# Side-chain replacements in a minibinder for an ABM domain-containing protein

The target is an ABM domain-containing protein from Actinomycetes.

Target sequence: MPPACANSCWSAPSNSGKHRSRTEQTGATGIPVTATLDLSIAPESADVAHEVIHEVLAATRAFAGNEGVEVLVDVANPLHIVVLERWESLEADAAYRAWRAGDGASNLGTILAGPPVLTVLTTVL

Starting binder sequence: DAERLRRLARELAAALRRETDREVEAIVSDEFPNFAAIRLRRGGEEDWANLYFQNGQFLYVLLIADERLRRRVERIADRVIDEFEAQ

Every structure, gain, loss and unchanged result described here is computed rather than measured.

## Step 1: Tyr52→Phe and Phe58→Leu

The predicted effect of Tyr52→Phe with Phe58→Leu is a reduction in binding relative to the starting design, which remains the template. The binder's strand residue Tyr52 hydrogen-bonds to target Asp93 and the Ala94 backbone while resting against Ala94, Leu118 and Val120. Phenylalanine, lacking the hydroxyl, only grazes Val120. Either residue at binder position 58 merely brushes target Arg20.

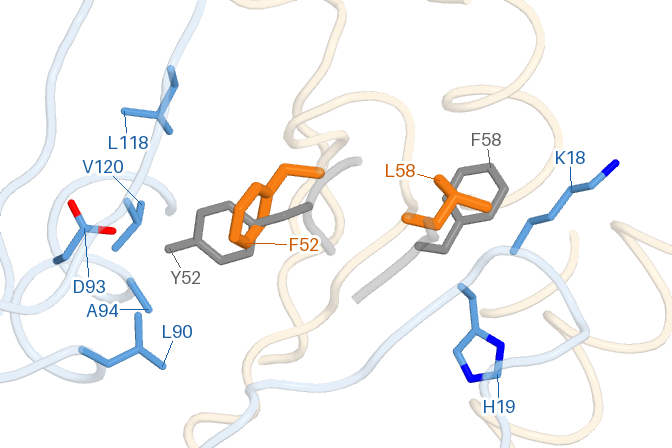
Tyr52→Phe and Phe58→Leu near target His19, Asp93, Ala94 and Val120, with old side chains gray, new ones orange and target residues blue. Here and below, any dashes link polar atoms that lie close in one sampled model; the description keeps to bonds found in a majority of the models.

## Step 2: Val28→Ala and Glu31→Thr

According to the prediction, Val28→Ala with Glu31→Thr makes the binder much worse at holding the target. The binder's loop residue Glu31 hydrogen-bonds to the side chain and backbone of target Ser106; the shorter threonine meets Pro116 instead. Ala28 loses valine's faint touch on target Ala101, and binder Phe32 leaves target Arg97 and Arg100. The lost hydrogen bonds are a plausible cause, though neither replacement is isolated.

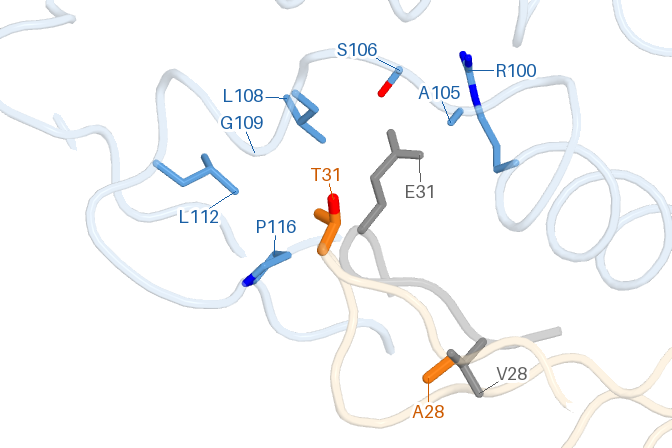
Glu31→Thr and Val28→Ala, with target Arg100, Ser106 and Pro116.

## Step 3: Phe32→Trp and Leu59→Thr

For Phe32→Trp with Leu59→Thr, the computed verdict is far weaker binding. The binder's loop residue Phe32 lies against target Leu37, Arg97 and Arg100. Tryptophan loses Arg97, and neighboring Glu31 loses its bond to the target's Ser106 backbone, suggesting that the larger ring unsettles the loop. Binder position 59, which exchanges light contacts with target Ser11 and Ser21 for one with His19, may also contribute.

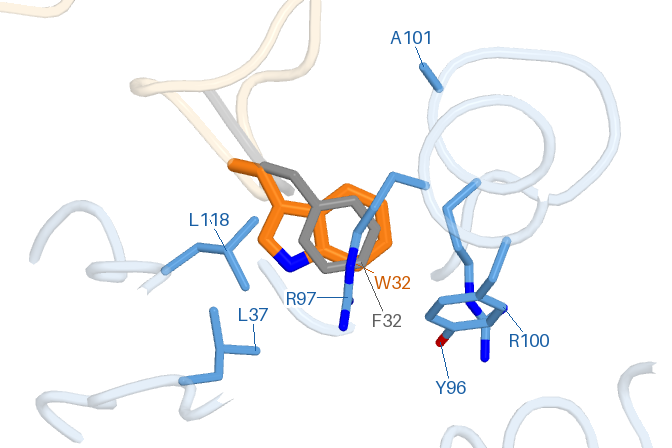
Phe32→Trp, with target Leu37, Arg97 and Arg100.

## Step 4: Phe58→Leu

Phe58→Leu alone renders the binder more potent in the model, and this design becomes the template. Where phenylalanine skims target Arg20, Leu58 in the binder's fourth strand forms a backbone-to-backbone hydrogen bond with target Arg22. The smaller side chain presumably helps indirectly, letting the main chains approach. The result also points to Tyr52→Phe as the liability in step 1.

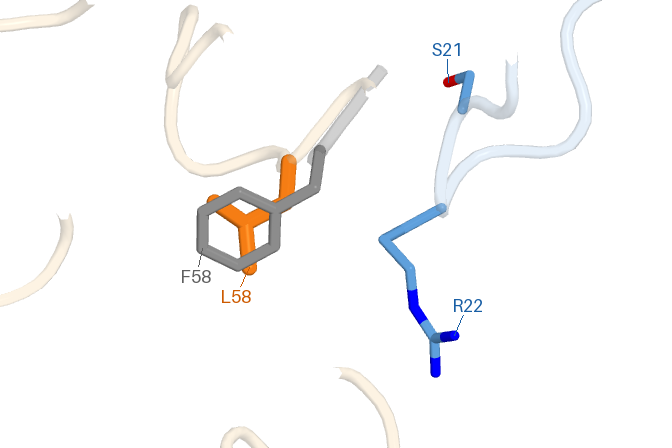
Phe58→Leu beside target Ser21 and Arg22.

## Step 5: Trp48→Ile

Judged against the new template, Trp48→Ile brings a large reduction in predicted binding. Both side chains reach from the binder's third strand to Ala98 in a target helix. However, the binder repositions, and its Tyr52 loses target Leu90 and Ala94, including the backbone hydrogen bond. The broad ring may support a seating that branched isoleucine cannot.

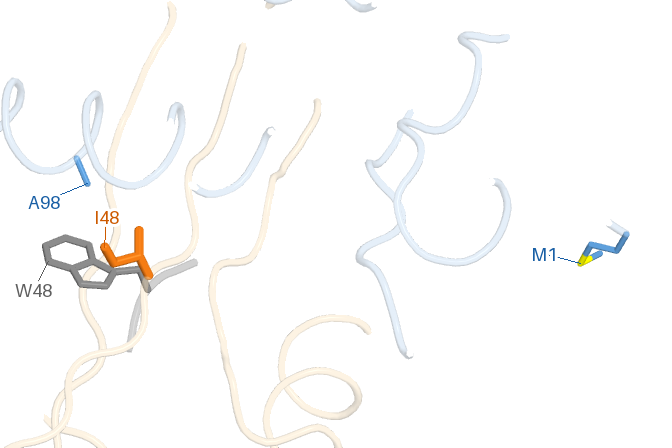
Trp48→Ile, with target Met1 and Ala98.

## Step 6: Gln57→Asp

The model expects Gln57→Asp to loosen the binder's hold. Gln57, in the binder's fourth strand, rests against target Thr23, whereas aspartate only grazes His19. A shorter, charged side chain seems a poor substitute here.

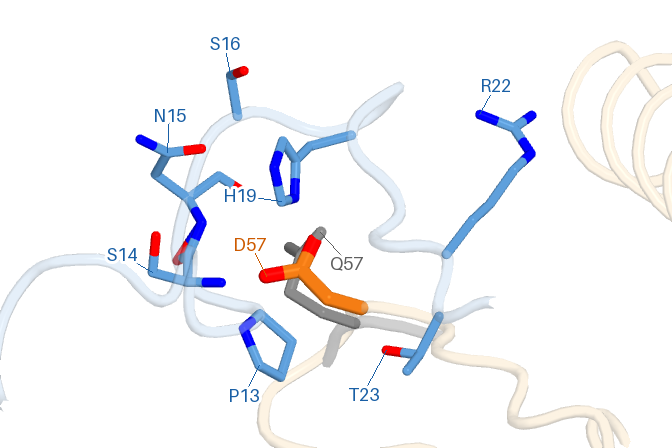
Gln57→Asp near target His19, Arg22 and Thr23.

## Step 7: Glu46→Asp and Glu85→Ser

Glu46→Asp with Glu85→Ser draws a prediction of weaker binding. Neither acid at binder position 46 engages the target consistently, and the binder's helical Glu85 gives up only a marginal contact with target Arg22. Removing a negative charge near arginine could matter, but the contacts explain little.

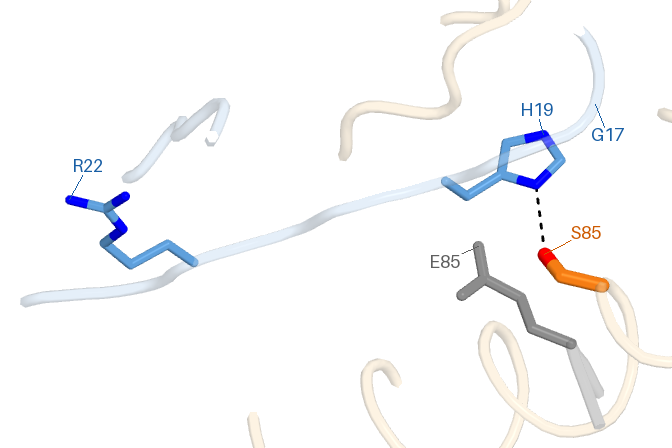
Glu85→Ser near target His19 and Arg22.

## Step 8: Asp1→Gly

Asp1→Gly leaves the binder neither more nor less potent in the calculation, and is not retained. The binder's first residue has no lasting contact with the target in either form.

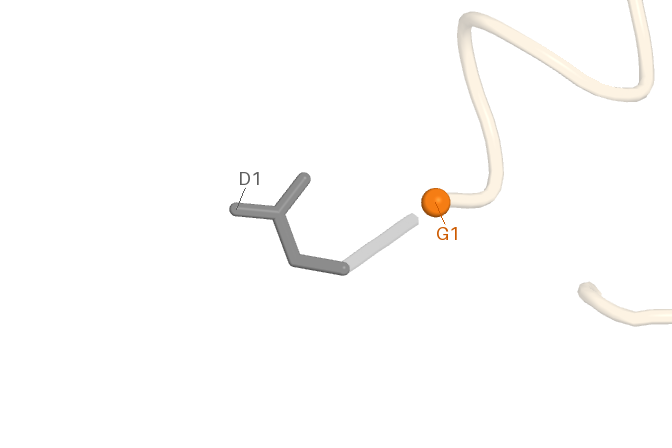
Asp1→Gly, with no target residue close enough to draw.

## Step 9: Phe35→Met and Asp78→Glu

The computed effect of Phe35→Met with Asp78→Glu is a reduction in binding. The binder's strand residue Phe35 covers Ala94, Arg97 and Ala98 on the target helix; methionine keeps only Arg97. Binder Tyr52 also loses its hydrogen bonds, while Glu78 gains just a glancing contact with target His19. A flat ring probably suits this alanine-rich surface better than a flexible chain.

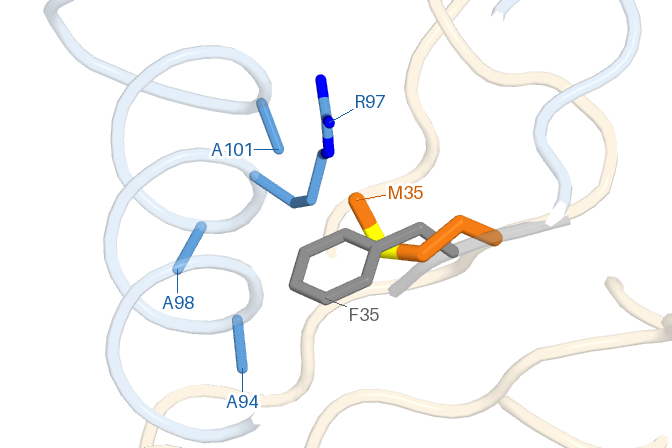
Phe35→Met, with target Ala94, Arg97 and Ala98.

## Step 10: Glu46→Tyr and Gln57→Tyr

In the prediction, Glu46→Tyr with Gln57→Tyr makes the binder far worse at holding the target. Neither tyrosine finds a stable partner, and binder position 57 again loses target Thr23. That loss echoes step 6 but does not readily explain so large a drop.

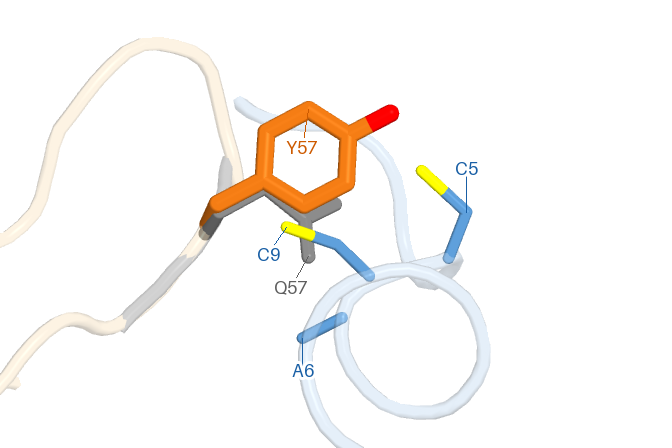
Gln57→Tyr, with the old binder laid onto the new pose, near target Cys5, Ala6 and Cys9.

## Step 11: Glu46→Ala

For Glu46→Ala, the modelled verdict is weaker binding. Neither residue at this position in the binder's third strand keeps contact with the target, so the cause is unclear. Every design lacking Glu46 has fared worse, which hints at an indirect role.

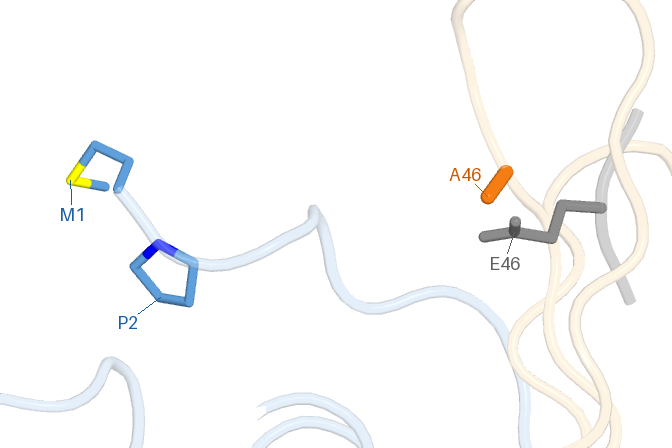
Glu46→Ala near target Met1 and Pro2.

## Step 12: Trp48→Tyr and Arg70→Glu

Trp48→Tyr with Arg70→Glu leaves predicted potency about the same, and the template stands. Binder Tyr48 preserves the contact with target Ala98; set beside the isoleucine result, this suggests a preference for an aromatic ring. The binder's helical Arg70 hydrogen-bonds to the backbone of target Ser16 and leans on Lys18. Glutamate does neither, so those contacts appear dispensable, unless the replacements offset each other.

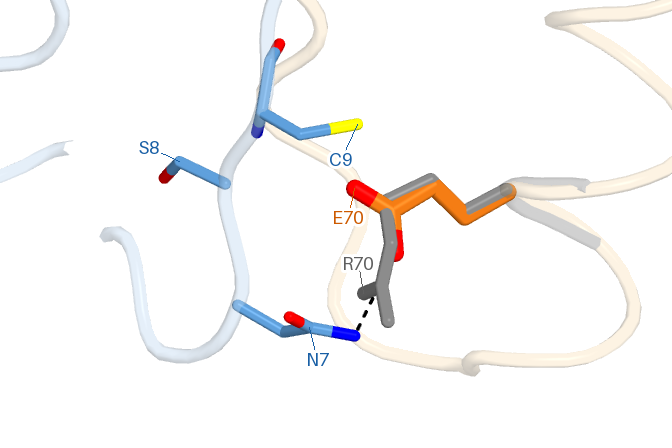
Arg70→Glu, with the old binder laid onto the new pose, near target Asn7, Ser8 and Cys9.

## Step 13: Glu31→Gln and Tyr60→Asp

The expected effect of Glu31→Gln with Tyr60→Asp is reduced binding. Binder Gln31 retains the hydrogen bonds to target Ser106 but fits less closely against it. Binder Tyr60 lies against target Arg20 and shares a backbone hydrogen bond with it; aspartate trades these for salt bridges to Arg20 and Arg22. Exposed charge pairs compete with water and may not repay what is lost, though either replacement could be responsible.

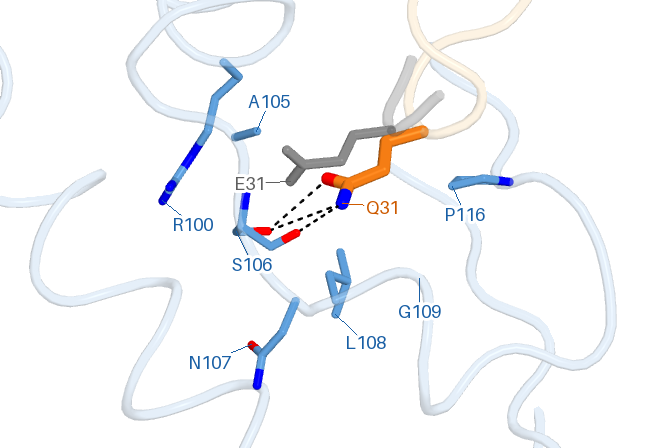
Glu31→Gln, with target Arg100, Ser106 and Asn107.

## Step 14: Glu85→Tyr

According to the model, Glu85→Tyr makes the binder no better or worse at holding the target, and it is set aside. Tyrosine exchanges a faint contact with target Arg22 for packing against Lys18. Charge therefore seems optional at this position in the binder's helix.

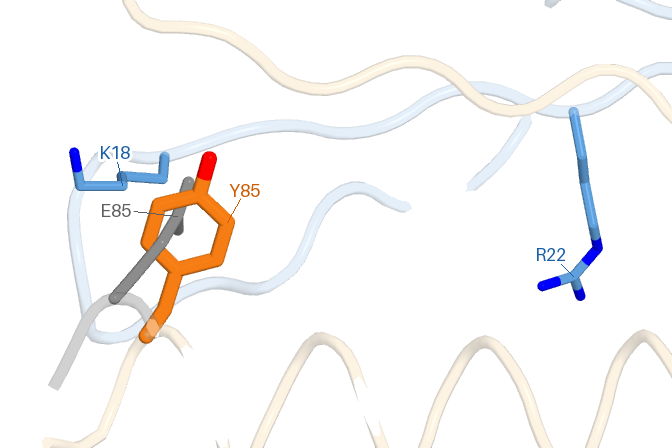
Glu85→Tyr, with target Lys18 and Arg22.

## Step 15: Phe35→Asn and Leu59→Gln

Phe35→Asn with Leu59→Gln receives a prediction of much weaker binding. Like methionine, binder Asn35 keeps target Arg97 but loses Ala94 and Ala98. Binder position 59 moves from target Ser21 to Glu24, and binder Tyr52 parts from target Leu90. Both replacements put polar amides in place of hydrophobic groups, and their costs cannot be separated.

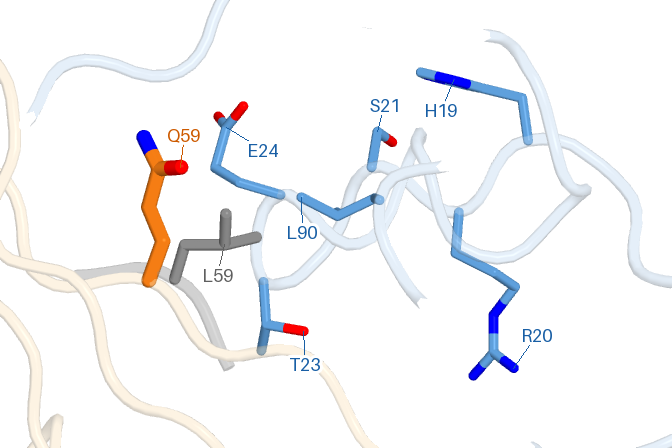
Leu59→Gln, with target Ser21, Glu24 and Leu90.

## Step 16: Leu58→Met and Leu59→Phe

Leu58→Met with Leu59→Phe yields similar computed potency, so the template is unchanged. Binder Met58 lacks the backbone bond to target Arg22. Binder Phe59 leaves target Ser21 for Leu90, which binder Tyr52 vacates. The new hydrophobic contact may balance these losses.

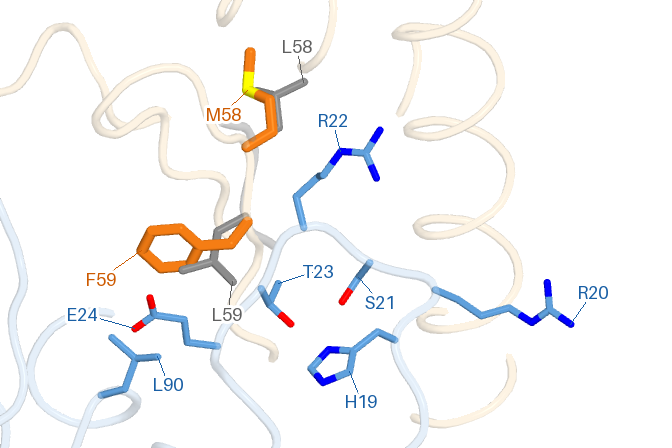
Leu59→Phe and Leu58→Met, with target Ser21, Arg22 and Leu90.

## Step 17: Asn55→Ser and Leu63→Asp

The predicted effect of Asn55→Ser with Leu63→Asp is an improvement, and both enter the template. The binder's loop position 55 stays clear of the target, while strand position 63 gives up its packing against target Glu91 and Ala95. As the binder resettles, its Pro33 meets target Pro115, its Asn50 swaps a hydrogen bond to target Ala94 for packing, and its Tyr52 leaves target Leu118. These changes do not clearly explain the gain, and neither replacement can be credited alone.

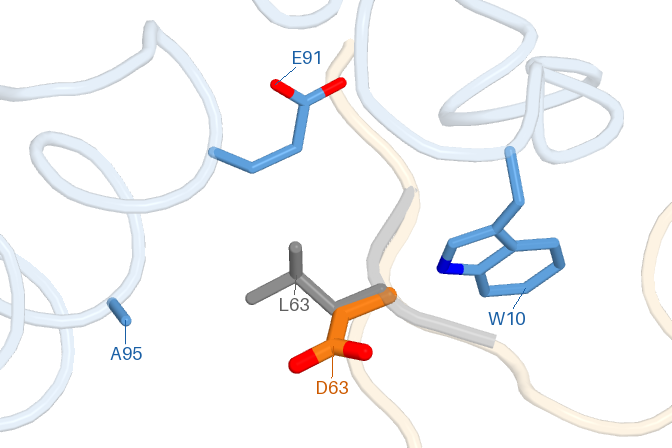
Leu63→Asp, with target Trp10, Glu91 and Ala95.

## The resulting design

The best design carries Asn55→Ser, Phe58→Leu and Leu63→Asp. It is predicted to bind far better than the starting design, with a confidently modelled interface.

Final binder sequence: DAERLRRLARELAAALRRETDREVEAIVSDEFPNFAAIRLRRGGEEDWANLYFQSGQLLYVLDIADERLRRRVERIADRVIDEFEAQ

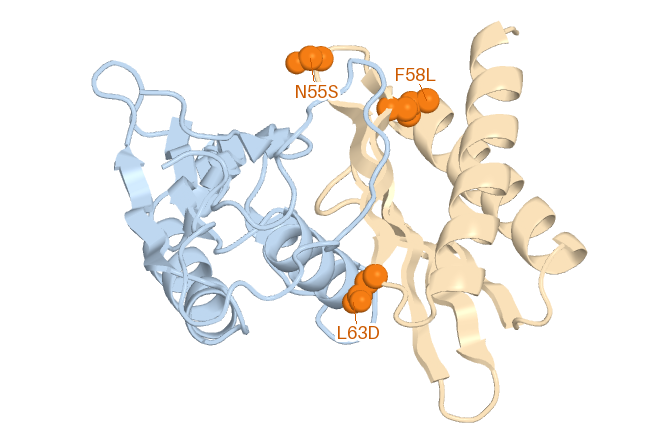
The final complex, with the target pale blue, the binder pale orange and side chains differing from the start as orange spheres.

## What this target asks of a binder

The predictions favor aromatic side chains against the target helix bearing Ala94 and Ala98: phenylalanine at binder position 35, tryptophan or perhaps tyrosine at 48, and tyrosine at 52, whose hydroxyl can bond to target Asp93 and Ala94. In the binder's loop, they favor Glu31 facing target Ser106 and Phe32 against target Leu37, Arg97 and Arg100. The evidence for positions 31, 32 and 35 comes from paired replacements. Binder Asn34 and Gln54, never varied, bond to the target's strand backbone at Leu118 and Val120.

Along the target loop from His19 to Thr23, the models favor binder Gln57, Leu58 with its backbone bond, a hydrophobic residue at 59 and probably Tyr60. Ser55 and Asp63 are favored as a pair, and Glu46 is worth keeping although its role is unexplained.

The predictions argue against removing the interface's aromatic rings or the Tyr52 hydroxyl, and against assuming that added salt bridges to the target's arginines will strengthen binding.